The starting design is a 74-residue minibinder modelled against a GDP-mannose pyrophosphatase from an unclassified Candidatus Omnitrophota bacterium. The structures, like every effect on binding described here, come from computation rather than experiment.

Target: MNHPKGKKKTLGEGKYKRLVAINDWEFMERVKNTDVVAVLAVNDEGKLLLVEQYRVPVEKNVIELPAGLANDLEAHPDESLENAARRELLEETGYEAGTMKPILRGPLSAASVSEMMTLFRAGTVRQVGPGGGDHTESITVHEVPVDAVYAWLRQKEAEGLLVDPKVYGALYLLAKC

Starting design: EELRRLTQAEREEGREPFQEYLREIARRRGRASAGDKPYRYFSVDELAAHMREFTEAIDRGESPQEFLERILRQ

Modelled complex:
């Protein structure tokens, strides 16, 4: 099987993302080189930390893992992926993690975007602040008992919310641990 | 000693005052305008320390707005 080889062409560019093609295979990439991190965290009451926010591309509220872009700091531009994961958890949920271990890396949507994600498992976590993201975000934090979370997610979908499929994958990973 | 857990209402009440607190700290340190994204001016360890200070004040009985006003007066 031959792989397509060719020069990348930019078909369009916005402030944050560009549409590119290699041998007519179209995909989105970020204008800045950026890693994505996501966090699997269970608090001391056995509750999984999830977030909910309105997502413009799908025009609905979506239940997701705490997640964000690495290397988005102005004061500390060389922050490690581990510290980026700690930061996203802290900013979005108000929880500080004692440890943060990478447990997998994979594409977000390999047919359509070049973005990769690293999923971290948080060790002991403790709430130290309100969370909810910065003032441009409106993030609701959900603390959901692990033994009830699957049914809870199905109920949220029945109510009209969307659930990021990676949440269900994370449940499998949590059960194996 | 562990901090008390915040209720959902306390999270919502605290969000904007905490953001403004961070903007003020960044401003006092001579950073650029703390504008839209104050989290970007702090390391994760600095941010956690500020969150702990804020939450400790709430645990002692200050409202988020009272905490902010106290900081602004300093």
């Amino acid at each position: 099987m031959n792989h397509p080889k060719g020069k990348k062409k930019t078909l369009g560019e916005g402030k944050y993302k560009r549409l590119v093609a290699i041998n007519d295979w179209e995909f989105m990439e970020r204008v800045k080189n950026t890693d994505v991190v996501a966090v699997l965290a269970v608090n001391d009451e056995g509750k999984l930390l999830l977030v909910e926010q309105y997502r413009v591309p799908v025009e609905k509220n979506v239940i997701e893992l705490p997640a964000g872009l690495a290397n988005d700091l102005e004061a500390h531009p060389d922050e490690s992926l581990e510290n980026a994961a700690r930061r996203e958890l802290l900013e979005e949920t108000g929880y500080e993690a004692g440890t943060m271990k990478p447990i997998l890396r994979g594409p977000l949507s390999a047919a359509s975007v070049s973005e990769m994600m690293t999923l971290f498992r948080a060790g002991t976590v403790r709430q130290v602040g309100p969370g909810g993201g910065d003032h441009t975000e409106s993030i609701t934090v959900h603390e959901v008992p692990v033994d009830a979370v699957y049914a809870w997610l199905r109920q949220k979908e029945a109510e009209g919310l969307l659930v990021d499929p990676k949440v269900y994958g994370a449940l499998y990973l949590l059960a194996k641990c | 000693e562990e901090l008390r857990r915040l209720t959902q209402a306390e999270r919502e009440e605290g969000r904007e005052p905490f953001q403004e607190y961070l903007r003020e700290i960044a401003r006092r340190r001579g950073r650029a305008s703390a504008g839209d994204k104050p989290y970007r001016y702090f390391s994760v360890d600095e941010l956690a320390a500020h969150m702990r200070e804020f939450t400790e004040a709430i645990d002692r009985g200050e409202s988020p707005q009272e905490f902010l006003e106290r900081i602004l007066r300093q």

The binder's N-terminal loop and first helix present arginines to the target's acidic groups and to the backbone of its loop running from Val128 to Ser138. The binder's long middle loop reaches the target's Glu74 to His76 and Asp134, while its second helix lies across target Arg86, Leu90 and Val128. Swaps always refer to the binder, and each mutant is compared with the parent sequence, the best design up to that point.

## Mutant 1

Do G35S and M51W together tend to improve or spoil predicted binding?

Result: They spoil it badly. The binder's Met51, in the second helix, nestles against target Leu90, Val128 and Gly129, while its loop residue Gly35 only grazes target His135. The mutant cannot be placed reliably. Tryptophan may be too bulky here, though the serine could also contribute.

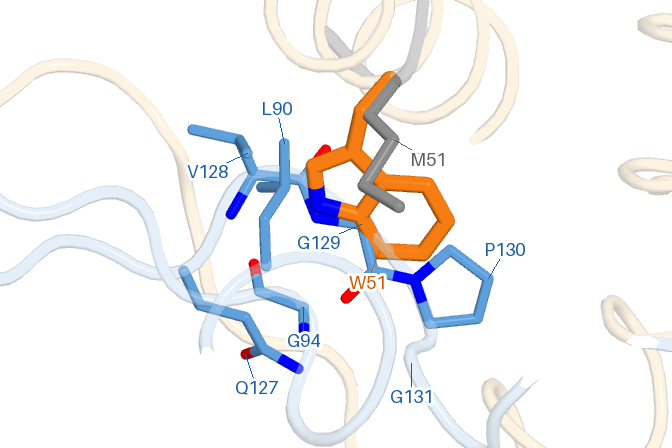
M51W overlaid on the parent's pose near target Leu90, Val128 and Gly129, with the old side chain gray, the new one orange and target residues blue. Each close-up shows one of several predicted models, with close polar atoms joined by dashes; the text follows the consensus of the predictions, so the two can differ.

## Mutant 2

Suppose someone swaps in K37E and R52N. Is that an upgrade for modelled binding?

Result: No, more of a wash. In the middle loop, Glu37 puts a like charge near target Asp134, where lysine rested. Asn52 gives up a salt bridge to target Glu96, but removes a positive charge beside target Arg126 and hydrogen-bonds to that residue and the Val128 backbone. Gains and losses plausibly cancel.

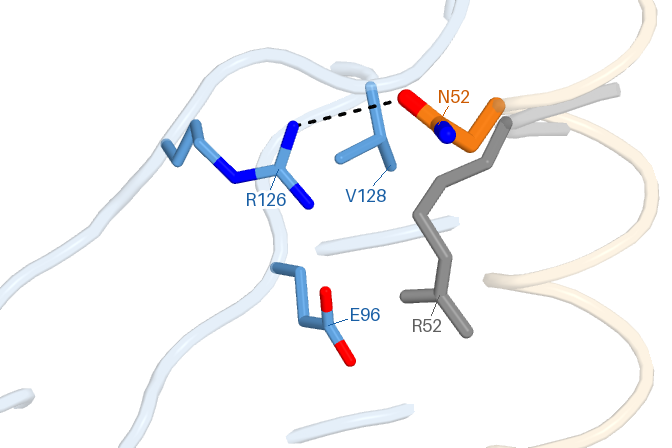
R52N with target Glu96, Arg126 and Val128.

## Mutant 3

Are L3A and T55V expected to increase affinity?

Result: No; a decrease is expected. Both positions meet target Val128. Alanine loses Leu3's hydrophobic contact, and valine lacks the hydroxyl of Thr55, so the hydrogen bond to the target backbone disappears. Either loss could matter.

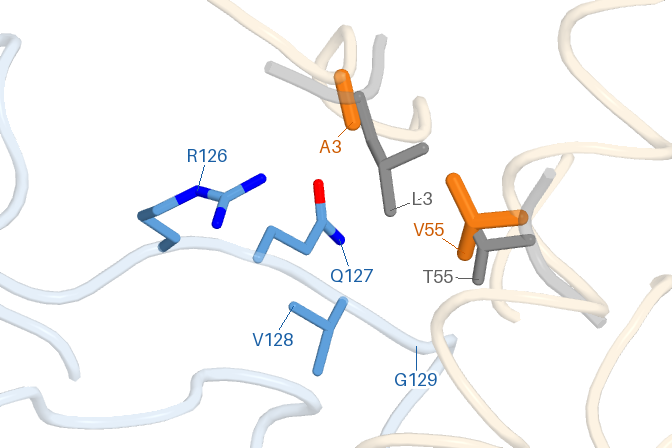
T55V and L3A with target Gln127, Val128 and Gly129.

## Mutant 4

Do R11Q and V44H tend to help or harm predicted binding?

Result: They harm it. From the first helix, Arg11 bonds to the backbone of target Thr93 and Pro130, lies against Val141 and pairs with Glu143. Shorter, neutral glutamine only skims them, which is the likelier cost. His44 keeps valine's contact with target Arg86 but trades Asn83 and Arg87 for Leu90 and Glu96.

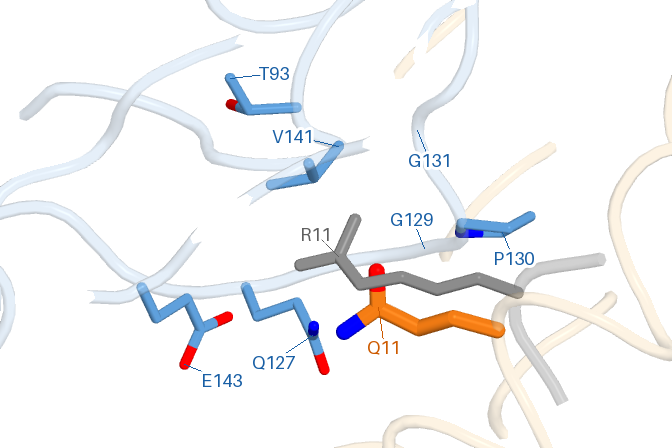
R11Q with target Thr93, Pro130, Val141 and Glu143.

## Mutant 5

Suppose R5H and R23T go in. Does modelled binding get an upgrade?

Result: No, it stays about level. His5 loses arginine's salt bridges to target Asp44, Glu45 and Glu143, yet hydrogen-bonds to Asp44 and Tyr95, suggesting that a polar substitute can serve. Thr23 drops a hydrogen bond to target His135 at no evident net cost.

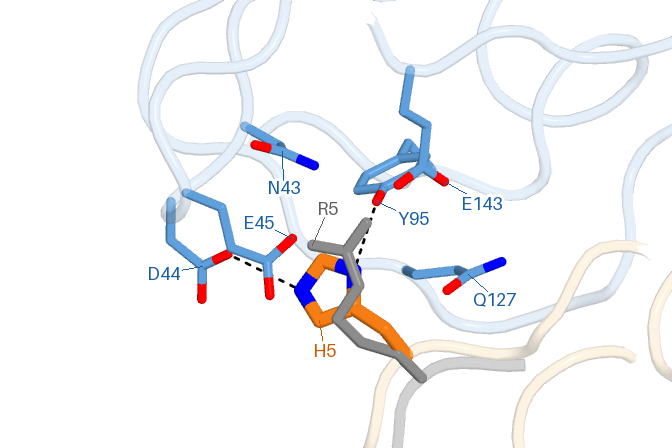
R5H with target Asp44, Glu45, Tyr95 and Glu143.

## Mutant 6

Are R31E and D45E expected to raise affinity?

Result: No; little change is expected. The binder's Arg31 only brushes target Ala75, so has little to lose. Lengthening the binder's Asp45 to glutamate breaks its salt bridge with target Arg86, which appears dispensable.

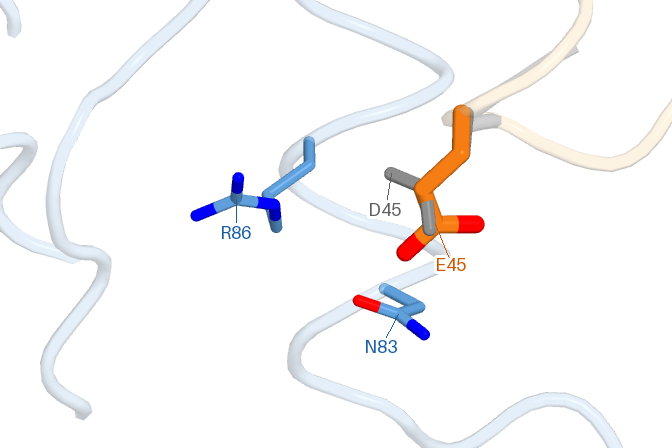
D45E with target Asn83 and Arg86.

## Mutant 7

Do Q19R and L72K tend to improve or spoil predicted binding?

Result: They improve it, and this mutant becomes the parent sequence. Gln19, in the first helix, bonds to the backbone of target Gly133; arginine instead bonds to the backbone of Asp134 and His135. Its long, positive side chain seems suited to this acidic loop. Position 72, in the third helix, makes no lasting contact either way, so Arg19 is the likelier contributor, although it is not tested alone.

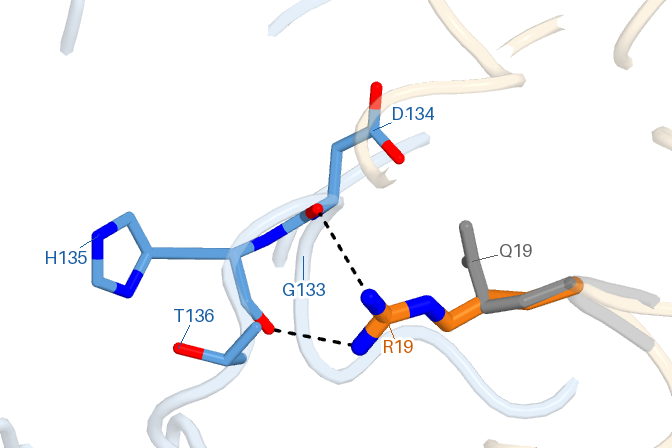
Q19R with target Gly133, Asp134 and His135.

## Mutant 8

Suppose someone swaps in F18Y and T55S. Is that a predicted upgrade?

Result: No, a downgrade. Tyr18 rests against target Pro130 as phenylalanine does, and Ser55 keeps threonine's bond to the target's Val128 backbone. The binder's Tyr39 loses a backbone bond to target Asp134, but the contacts at the swapped positions do not explain the decline.

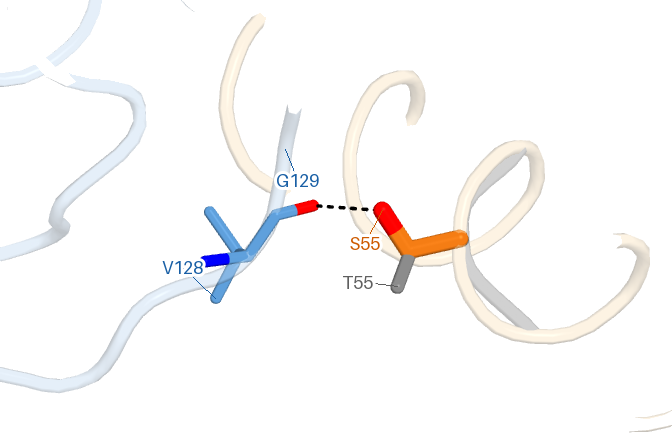
T55S with target Val128 and Gly129.

## Mutant 9

Are R5F and R11E expected to increase affinity?

Result: No; a large decrease is expected. Phe5 abandons arginine's bonds to target Asp44, Glu45 and Tyr95. Glu11 replaces the salt bridge to target Glu143 and the neighbouring contacts with a bond to Gln127. Removing both positive charges and adding a negative one probably suits this acidic patch poorly.

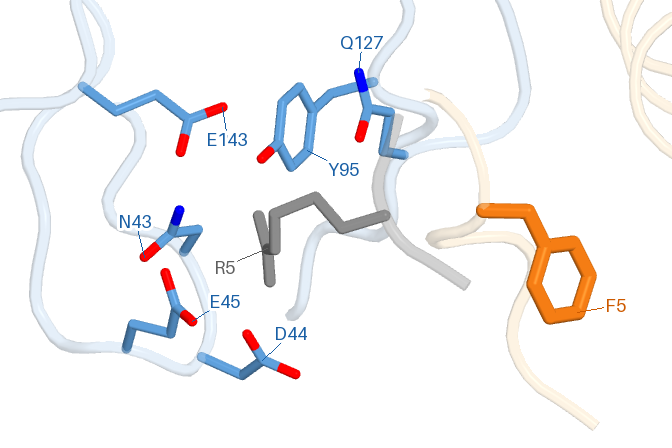
R5F with target Asp44, Glu45, Tyr95 and Glu143.

## Mutant 10

Do Y21A and R40D tend to help or harm predicted binding?

Result: They help, and both carry forward into the new parent sequence. Position 21 has no lasting target contact before or after. In the middle loop, Asp40 exchanges arginine's hold on target Glu74 for contact with Leu73 and a backbone bond to His76. The binder's Arg11 and Arg15 also gain bonds to the target backbone. Since Asp40 sits near the like charges of target Glu91 and Asp134, the benefit may come from reseating the binder rather than from charge.

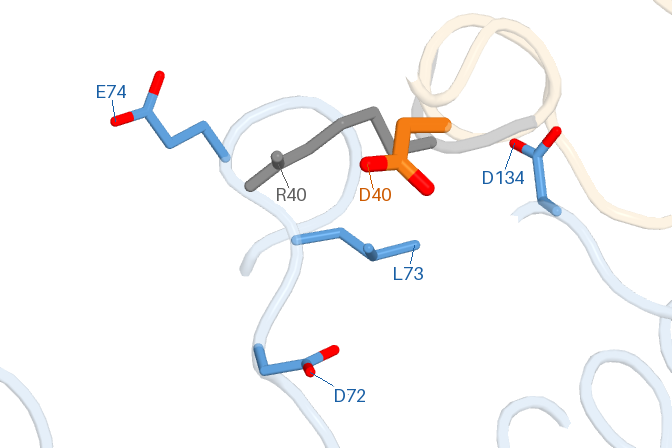
R40D with target Leu73, Glu74 and Asp134.

## Mutant 11

Suppose R5P and S33N go in. Is that an upgrade for modelled binding?

Result: No, a step down. In this parent, Arg5 forms salt bridges with target Glu45 and Glu143. Proline can form neither and merely grazes target Gln127. Loop position 33 has no lasting contact in either form, pointing toward the proline.

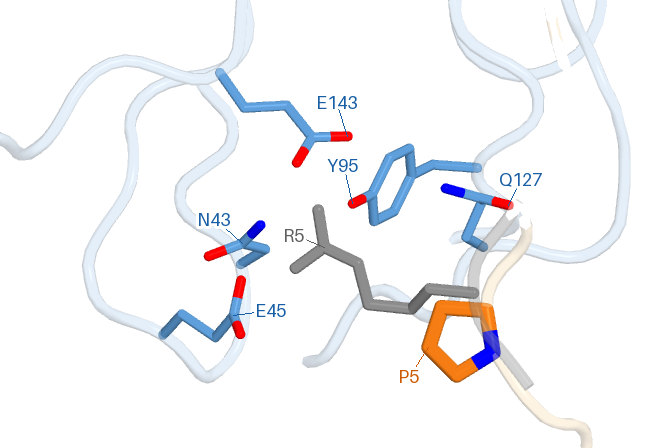
R5P with target Glu45, Gln127 and Glu143.

## Mutant 12

Is R5P with Y41A expected to raise affinity?

Result: No; a drop is expected. Ala41 gives up only tyrosine's faint contact with target Ala75 and His76. Pro5 again loses both salt bridges, and the binder's Arg11 lets go of the backbone of target Thr93 and Pro130, so the disturbance seems to spread.

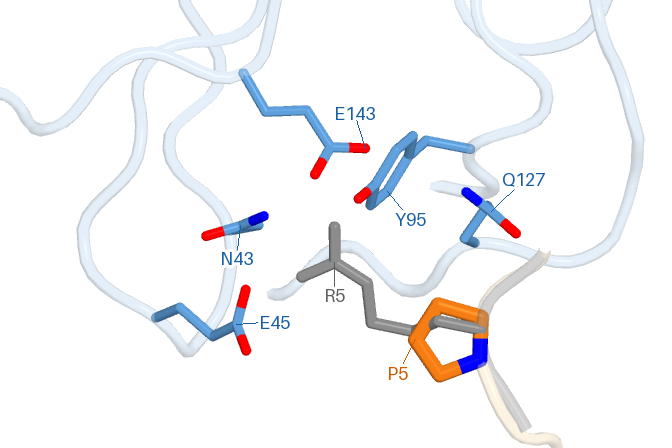
R5P with target Glu45, Tyr95 and Glu143.

## Mutant 13

Does R5P with D45E tend to improve or spoil predicted binding?

Result: It tends to spoil it. The binder's Asp45 now lies near target Glu96, and glutamate relieves that like-charge pairing, only skimming target Asn83. Any benefit appears too small to offset the missing Arg5 salt bridges.

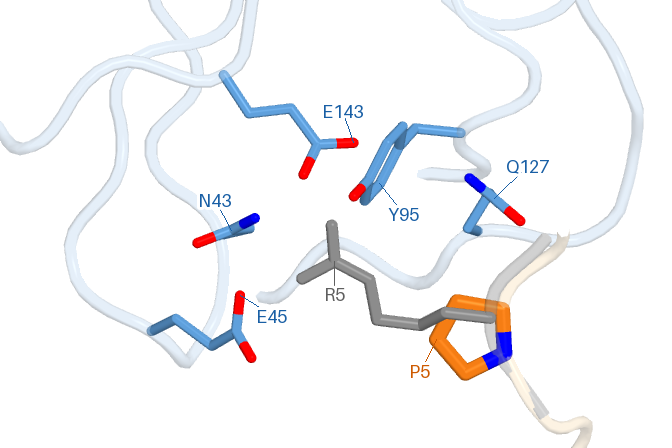
R5P with target Asn43, Glu45 and Glu143.

## Mutant 14

Suppose someone swaps in R5P and A32P. Is that a predicted upgrade?

Result: No, a downgrade. Loop position 32 makes no lasting target contact either way. Pro5 again forfeits the salt bridges, and the binder's Arg11 slips from target Thr93, Pro130 and Val141. The same decline with different companion swaps strongly suggests that Pro5 is responsible.

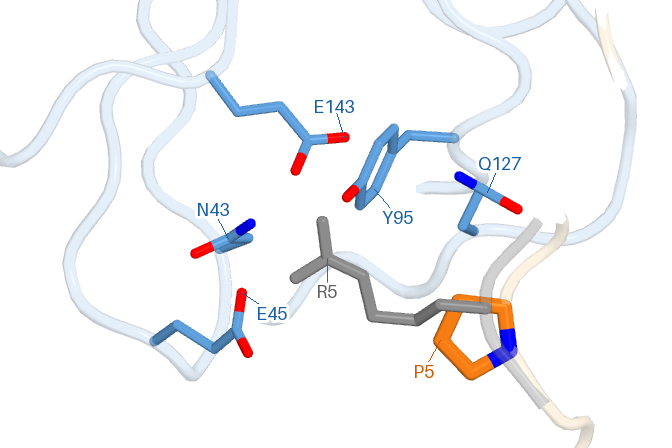
R5P with target Glu45, Gln127 and Glu143.

## Mutant 15

Are F42N and R52L expected to increase affinity?

Result: No; a steep decrease is expected. In the middle loop, Asn42 keeps phenylalanine's backbone bond to target His76 but loses the one to Arg87. Leu52 still touches target Val128, but loses the backbone bond to it and the Glu96 salt bridge. Asn52 lacked that bridge without net harm, so losing all polar bonding here, or a changed loop shape at position 42, may matter more.

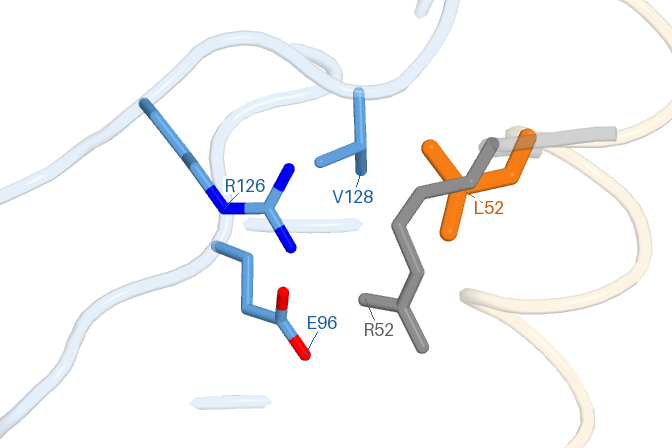
R52L with target Glu96, Arg126 and Val128.

## What the target wants

The best design is mutant 10, carrying Q19R, Y21A, R40D and L72K. Its predicted binding is far better than the starting design's, and its interface is confidently modelled.

Final design: EELRRLTQAEREEGREPFREALREIARRRGRASAGDKPYDYFSVDELAAHMREFTEAIDRGESPQEFLERIKRQ

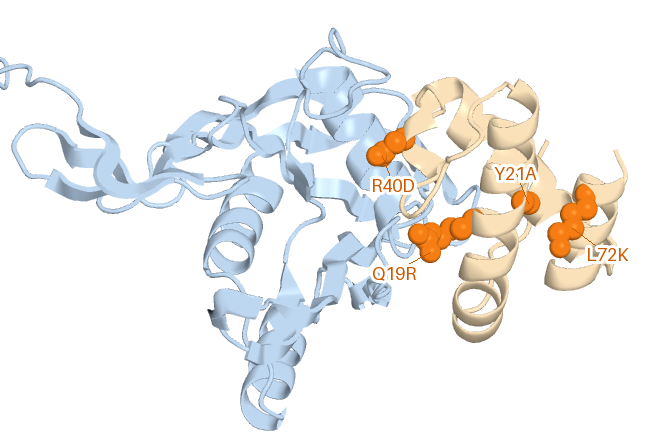
The final complex, target pale blue and binder pale orange, with the side chains changed by Q19R, Y21A, R40D and L72K as orange spheres.

The predictions favor arginines at binder positions 11, 15 and 19, where long, positive side chains reach the backbone of the target's Pro130 to His135 stretch, along with Glu143 and Asp134. Binder position 5 suits a polar donor, arginine or histidine, facing the acidic patch around target Glu45.

Against target Leu90, Val128 and Gly129, the favored designs keep hydrophobic Leu3, Leu47 and Met51, with Thr55 bonding to the backbone and a polar residue, arginine or asparagine, at 52. In the binder's middle loop, they combine Asp40 with Tyr39 and Phe42, whose backbones hold target His76, Arg87 and Asp134.

The clearest thing to avoid is proline at binder position 5. The predictions also disfavor phenylalanine there, glutamine or glutamate at 11, asparagine at 42, tryptophan at 51, leucine at 52, and valine or serine at 55, though each is seen only alongside another swap.